# Substitutions in a minibinder against a nuclear transport factor 2 family protein

Target, a Rhodanobacteraceae protein or possibly one domain of it: MMALTVATWHEIVRTRDARRLVDLLAEDVVFHSPVVHTPQRGKAITTQYLAAALHVLGNDTFRYLREICGDRDAVLEFQLELDGIEVNGVDMMRWDGEGRITEFKVMLRPLKAVNLVHAKMGEMLQASRHVAGTPEAEAAYRSTASDGKGQPA

Starting design, a 67-residue minibinder: MSAEEEIEEAMKKFKKMVEEAKENGEPDDGELSEKIIREFLYLAALAAKAGDKDAMEEIFKVFALFQ

A model of the two together, with the target as the first chain:
């Protein structure tokens, strides 16, 4: 039997409608990006990452492959095609006794997919990041002509 | 109401909520934070459904100011 937490997450992914995240995530949830080294703590920042990921990775080729569910955790393997590149990864989640997600970790393969997703997430999240108070940093950010590909996320 | 009008109204509300939070601070119970998160997600869902890339970018930019 699929836990209610996992069923709710599947509904969010299927509909590409993340509004239920506010009730699904614990206040102290920790998010582990497949790219950024430092884990992110808190419902607001985790919501931002997951909403961005849903937008970036959500298309008609997305599907979950194998799913391994324990009493309070799950590993959901997924696959999609993005810009002609096959993306394969896992969503790993853990939840508390109330069914609220306390840890969400994403891993991806292969390297080409990691780089592509990094670039697209970076575009989404850099548009949302606090730009440092220097005009040069904002100008570089707004200009996509600098340094080319592989933007940080 | 058209999708464009709905997004415009929701964006105006969302920006006002974020600005008020920045000016007045958070309530003791975190209620304002939760309301801002709910409005962010609602607006993101609307923009995604409409395919409105400009709105989506603005939504994330405004939310980053809250954090």
């Amino acid at each position: 039997m699929m836990a209610l937490t996992v069923a709710t997450w599947h509904e969010i992914v299927r509909t590409r409608d993340a509004r239920r995240l506010v009730d699904l995530l614990a206040e102290d949830v920790v998010f582990h990006s497949p790219v950024v080294h430092t884990p992110q703590r808190g419902k607001a920042i985790t919501t931002q990452y997951l909403a961005a990921a849903l937008h970036v990775l959500g298309n008609d080729t997305f599907r979950y492959l194998r799913e391994i569910c324990g009493d309070r955790d799950a590993v959901l393997e997924f696959q999609l095609e993005l810009d002609g590149i096959e993306v394969n990864g896992v969503d790993m989640m853990r939840w508390d006794g109330e069914g609220r997600i306390t840890e969400f970790k994403v891993m991806l393969r292969p390297l080409k997919a990691v780089n592509l997703v990094h670039a697209k997430m970076g575009e989404m999240l850099q548009a949302s990041r606090h730009v440092a108070g220097t005009p040069e940093a904002e100008a570089a950010y707004r200009s996509t002509a600098s340094d080319g590909k592989g933007q940080p996320a | 109401m058209s999708a464009e009008e709905e997004i415009e109204e929701a964006m105006k509300k969302f920006k006002k909520m974020v600005e008020e939070a920045k000016e007045n601070g958070e309530p003791d119970d975190g209620e304002l934070s939760e309301k801002i998160i709910r409005e962010f997600l609602y607006l993101a869902a609307l923009a995604a459904k409409a395919g409105d890339k400009d709105a989506m970018e603005e939504i994330f930019k405004v939310f980053a100011l809250f954090q």

The site is mostly helical. On the target it includes a stretch from Asp17 to Glu27, a helix face from Lys43 to His55, and Met124 and Leu125. The binder meets it mainly with its second and third helices.

All structures here are modeled, and every outcome is a prediction drawn from the computed interface, with nothing measured. Each mutant is compared with the parent, meaning the best design so far. Substitutions are always in the binder.

## Asparagine in place of Phe40, histidine in place of Phe60, arginine in place of Phe63

What happens when these aromatic residues become polar?

Prediction: A large loss, so the parent stays. Its phenylalanines cover the target helix from Ala44 to Ala52, while the mutant has no reliable docked arrangement. Removing so much nonpolar surface probably undermines the interface, though no single substitution can be blamed.

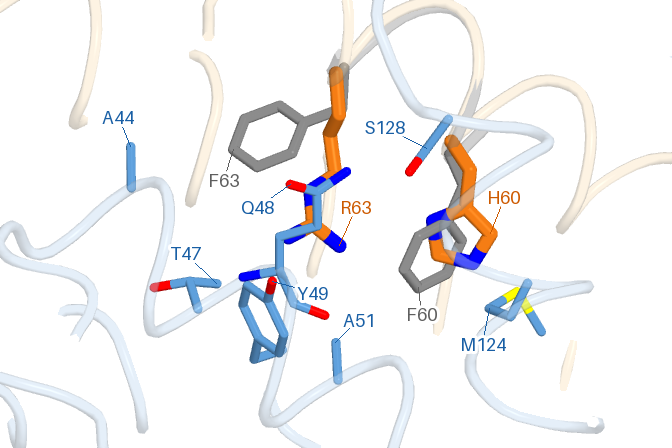
Histidine in place of Phe60 and arginine in place of Phe63, laid onto the parent's pose near target Ala44, Gln48 and Met124, with old side chains gray, new ones orange and target residues blue. In every panel, a dashed line is a polar contact in that particular model; a bond that most other predictions lack is treated as absent in the text.

## Leucine in place of Gln67

How does a nonpolar final residue fare?

Prediction: The mutant is predicted to bind better and becomes the parent. Gln67 hydrogen-bonds to the target's Gln48 and Ile45 backbone. Leucine gives up those bonds, keeps contact with target Ala44 and Ile45, and rests against Gln48. Nonpolar packing seems worth more here than the hydrogen bonds.

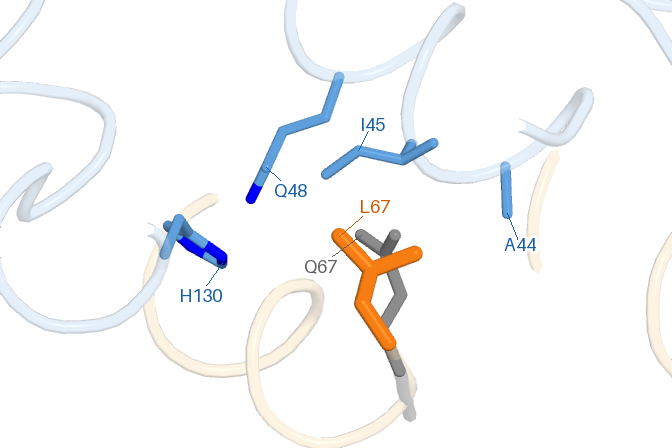
Leucine in place of Gln67, beside target Ala44, Ile45 and Gln48.

## Tryptophan in place of Phe60

What does a larger ring do in the third helix?

Prediction: This is computed to be strongly unfavorable and is dropped. Like phenylalanine, tryptophan touches target Gln48, Ala51, Ala52 and Met124, but it misses Leu125, and the binder's Met56 loses target Met124. These modest changes do not fully explain the loss, though they suggest an awkward fit.

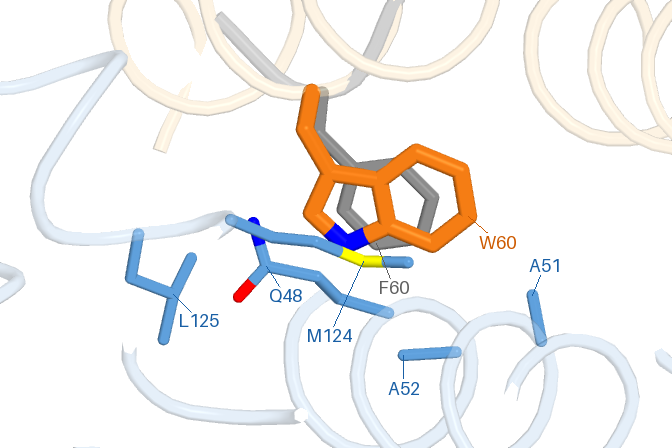
Tryptophan in place of Phe60 near target Gln48, Ala52 and Met124, with the parent laid onto the new pose.

## Histidine in place of Ala45

What follows from a larger, polar residue here in the second helix?

Prediction: A gain, and His45 is carried forward. Alanine makes no lasting target contact. Histidine lies against target Asp17 and Arg19 and hydrogen-bonds to Arg19, so its reach and polar ring probably extend the interface onto this charged patch.

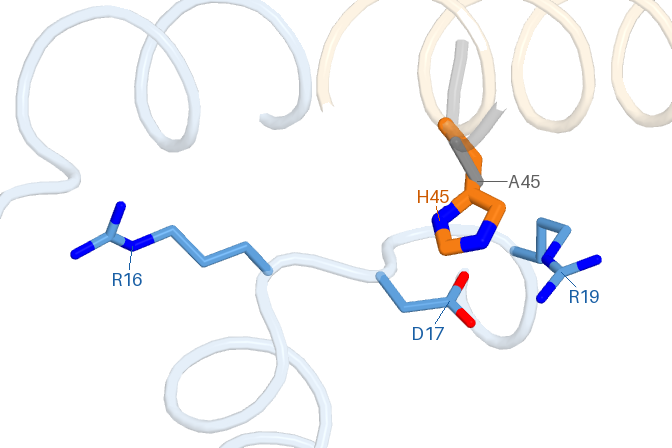
Histidine in place of Ala45, beside target Asp17 and Arg19.

## Proline in place of Gly30, glutamate in place of Lys53, tyrosine in place of Phe63

How do added rigidity, a reversed charge and a hydroxyl combine?

Prediction: The combination is computed to be favorable and becomes the parent. Position 30 has no stable target contact before or after. Glu53 hydrogen-bonds to target His55, where lysine had no steady partner. Tyr63 keeps the ring against target Ala44 and Gln48 and adds a hydrogen bond to the Ala44 backbone. Either bond may help, but the credit cannot be divided.

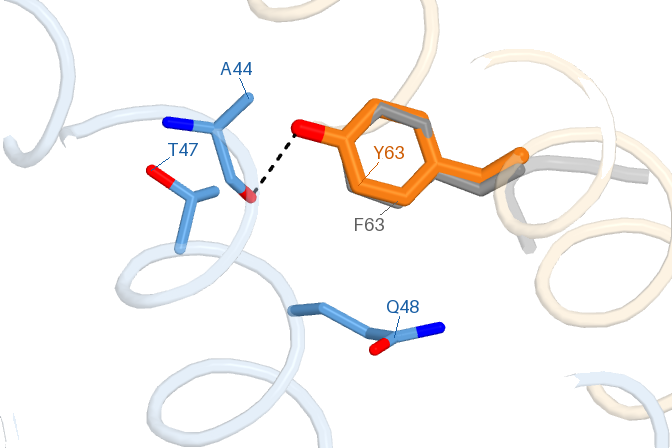
Tyrosine in place of Phe63, beside target Ala44, Thr47 and Gln48.

## Phenylalanine in place of Ile37

How does an aromatic ring compare with a branched chain?

Prediction: The mutant is predicted to bind far worse and is discarded. Ile37 sits among target Val22, Lys43, Ala44 and Thr47, whereas the mutant cannot be placed with confidence. The space probably cannot take a bulky, rigid ring.

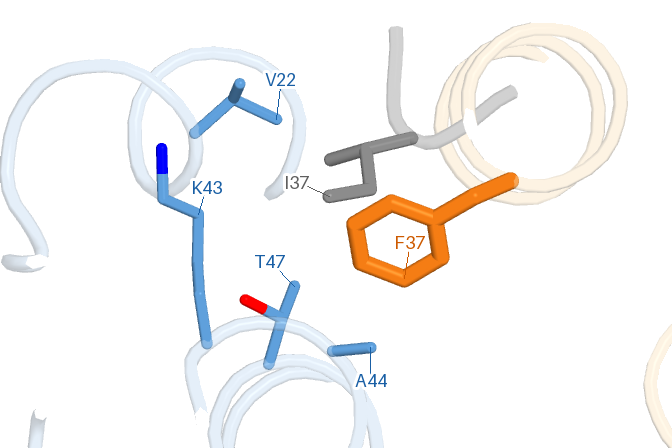
Phenylalanine in place of Ile37, with target Val22, Lys43, Ala44 and Thr47.

## Threonine in place of Leu43

What does a smaller, polar side chain do here?

Prediction: Essentially no change, and the parent stays. Neither residue holds a contact with the target, which likely explains the tolerance. The binder's Phe40 loses its contact with target Gln48 at no evident cost.

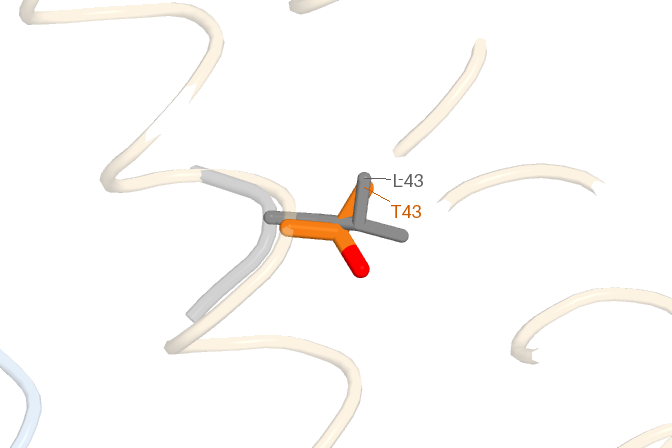
Threonine in place of Leu43, with the parent laid onto the new pose and no target residue close enough to draw.

## Leucine in place of Phe60, phenylalanine in place of both Tyr63 and Ala64

What comes of redistributing the rings along the third helix?

Prediction: A large loss, and none is kept. Leu60 retains target Ala52 and Met124 but loses Ala51 and trades packing on Gln48 for a backbone hydrogen bond. Phe63 lacks the hydrogen bond to target Ala44. Ala64 only grazes the target, as does Phe64, while the binder's Lys61 gains target Ser128. Thinner packing at position 60 is a plausible cause, but it is not isolated.

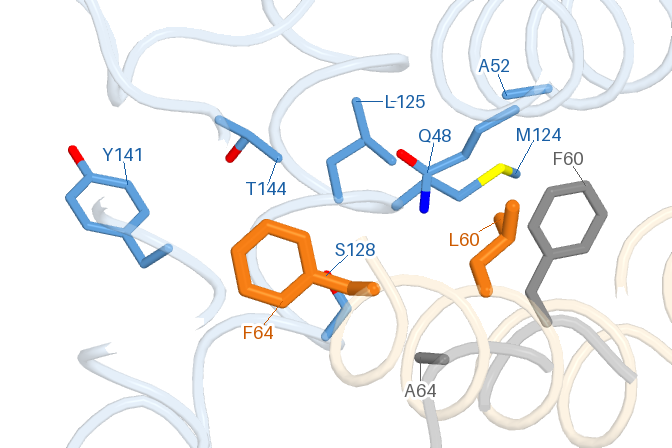
Leucine in place of Phe60 and phenylalanine in place of Ala64, near target Gln48, Met124 and Ser128.

## Arginine in place of Glu34

How does reversing this second-helix charge play out?

Prediction: The mutant is computed to be about level with the parent, which stays. Glu34 rests on target Val22, close to the acidic Asp23 and Glu27. Arginine keeps Val22 and forms a salt bridge with Glu27, but approaches the target's positive Lys43, and binder Phe40 loses target Gln48. These effects may cancel.

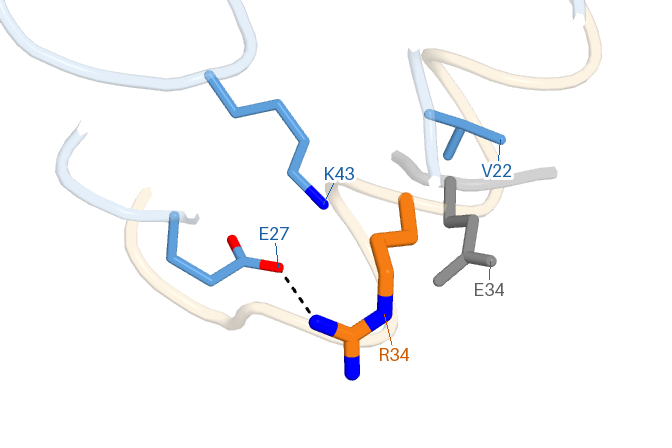
Arginine in place of Glu34, with target Val22, Glu27 and Lys43.

## Tryptophan in place of Glu34

What about a large, uncharged ring at the same position?

Prediction: A loss, so Glu34 remains. Tryptophan keeps target Val22 and both touches and hydrogen-bonds to Glu27, while binder Glu57 and Ala64 pick up target Ala127 and Ser128. However, binder His45 loses its hydrogen bond to target Arg19. That may contribute, but the contacts give no clear explanation.

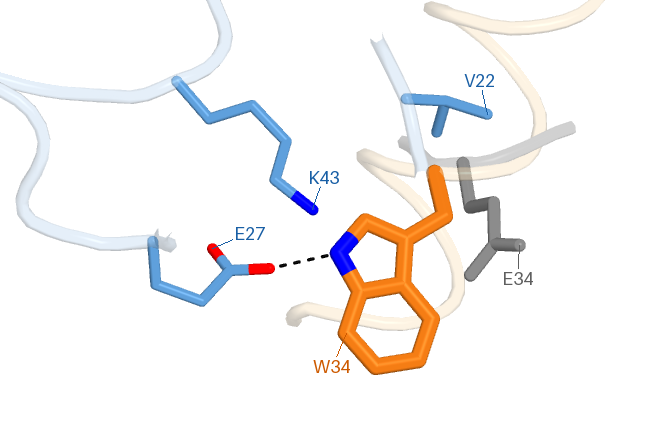
Tryptophan in place of Glu34, with target Val22, Glu27 and Lys43.

## Tryptophan in place of Arg38, leucine in place of Phe40, alanine in place of His45

How does a less polar second helix fare?

Prediction: The set is computed to be highly unfavorable and is dropped. No dependable complex emerges. The substitutions remove Arg38's salt bridge to target Asp23, Phe40's ring against target Thr47, Gln48 and Ala51, and His45's bond to target Arg19. Reversing the earlier histidine gain probably costs something, but the individual shares are unknown.

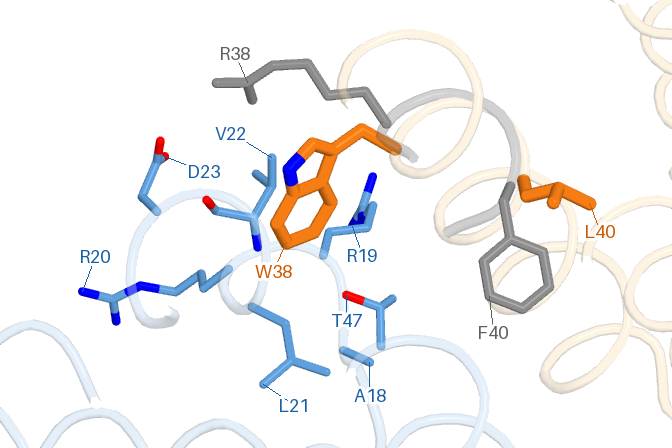
Tryptophan in place of Arg38 and leucine in place of Phe40, laid onto the parent's pose near target Val22, Asp23 and Thr47.

## Glycine in place of Leu41

What happens without this side chain?

Prediction: The mutant is predicted to bind worse and is set aside. Leucine nestles against target Ala18, Arg19 and Thr47, while glycine only brushes the first two. The binder shifts, and Tyr42 settles on target Arg19 as His45 loses its hydrogen bond there. Leucine's bulk seems to keep the helix seated.

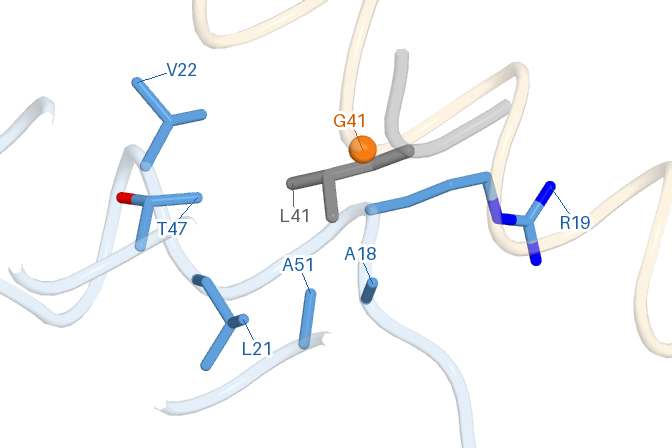
Glycine in place of Leu41, with target Ala18, Arg19 and Thr47.

## Alanine in place of Glu9

What is the effect of removing a charge from the first helix?

Prediction: No appreciable change, and Glu9 stays. Neither side chain engages the target steadily, so the interface probably depends little on this position.

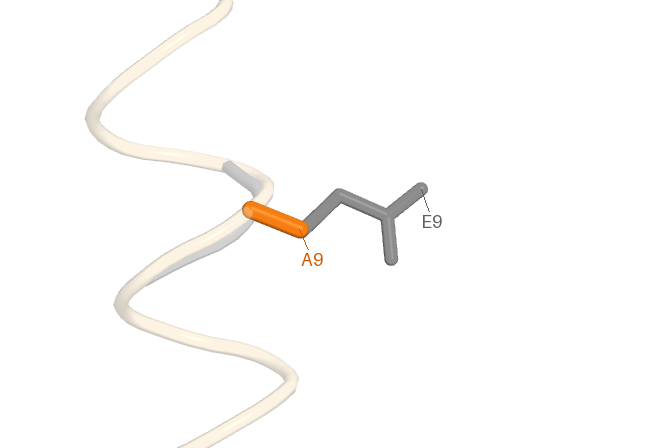
Alanine in place of Glu9, with the parent laid onto the new pose and no target residue near enough to show.

## Proline in place of Phe60

How does a small, rigid ring perform here?

Prediction: A large loss, leaving the parent in place. The packing against target Gln48, Ala51, Ala52 and Met124 gives way to a backbone hydrogen bond with Gln48, and binder Glu53 loses its bond to target His55. Proline may also distort the helix. Since larger and smaller residues both fare poorly, this position appears to need phenylalanine's particular shape.

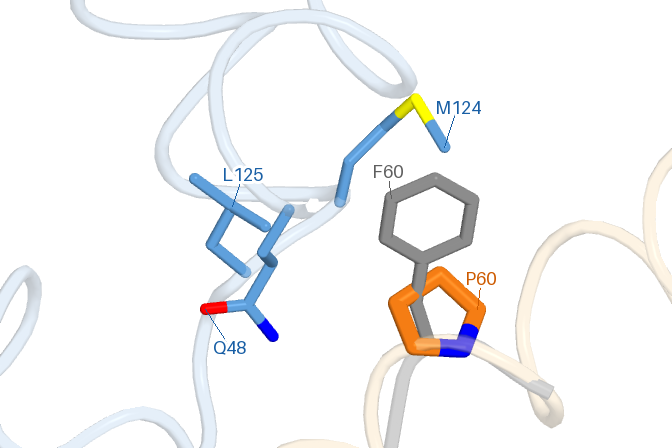
Proline in place of Phe60 near target Gln48, Met124 and Leu125, with the parent laid onto the new pose.

## Aspartate in place of Tyr42

What does an acid do near the target's Arg19?

Prediction: The substitution is computed to be neutral and is not kept. Both side chains only skim target Arg19, and no salt bridge forms, so proximity to an opposite charge seems insufficient. Binder Phe40 again lets go of target Gln48.

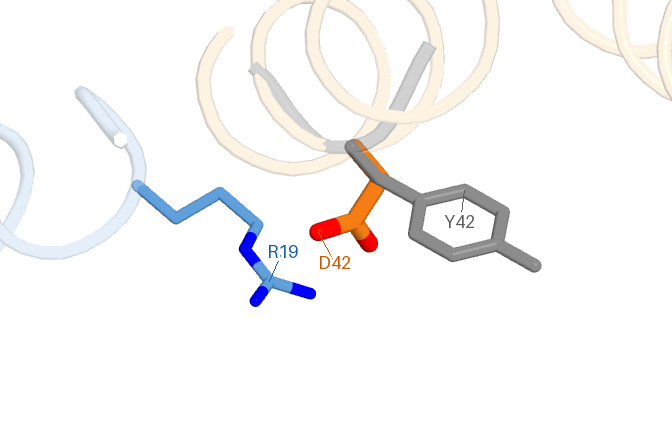
Aspartate in place of Tyr42, beside target Arg19.

## Phenylalanine in place of both Tyr42 and Tyr63, alanine in place of Leu67

What results from removing these hydroxyls and shortening the final residue?

Prediction: The mutant is predicted to bind worse, and the parent stands. Position 42 remains marginal. Phe63 loses the hydrogen bond to target Ala44, and Ala67 keeps target Ala44 and Ile45 but no longer reaches Gln48. New contacts, from the Phe60 backbone to target Gln48 and from Phe66 to target Ala44, evidently do not compensate. Either lost interaction could be responsible.

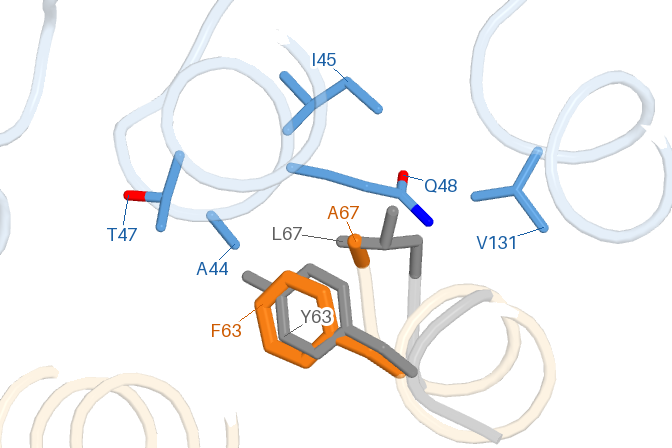
Alanine in place of Leu67 and phenylalanine in place of Tyr63, near target Ala44, Ile45 and Gln48.

## The resulting design

The best design carries Pro30, His45, Glu53, Tyr63 and Leu67. It is predicted to bind far better than the starting design, with a confidently modeled interface.

Final sequence: MSAEEEIEEAMKKFKKMVEEAKENGEPDDPELSEKIIREFLYLAHLAAKAGDEDAMEEIFKVYALFL

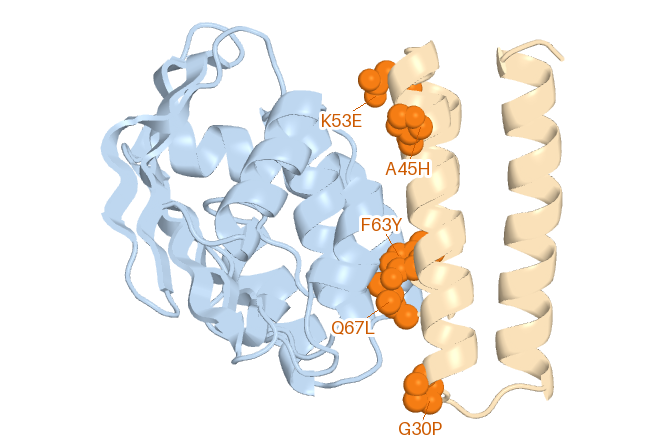
The final complex, with the target pale blue, the binder pale orange and side chains that differ from the start as orange spheres.

## What this target wants from a binder

The predictions favor a closely fitted nonpolar core: Ile37 between target Val22 and Thr47, Leu41 against target Ala18 and Arg19, and Phe60 spanning target Gln48, Ala51, Ala52 and Met124. Phe40 and Met56 add packing, though neither is tested alone.

Around that core, they favor histidine at 45 for target Arg19 and leucine at 67 for target Ala44, Ile45 and Gln48. Glu53 and Tyr63 supply hydrogen bonds to target His55 and the Ala44 backbone, and Arg38 pairs with target Asp23, but the evidence for these comes only from combined substitutions. Position 34 accepts either charge, and positions 9, 42 and 43 tolerate the changes tried.

The predictions argue against bulky rings at 34 and 37, removing the side chain at 41, replacing Phe60, and making the aromatic face polar.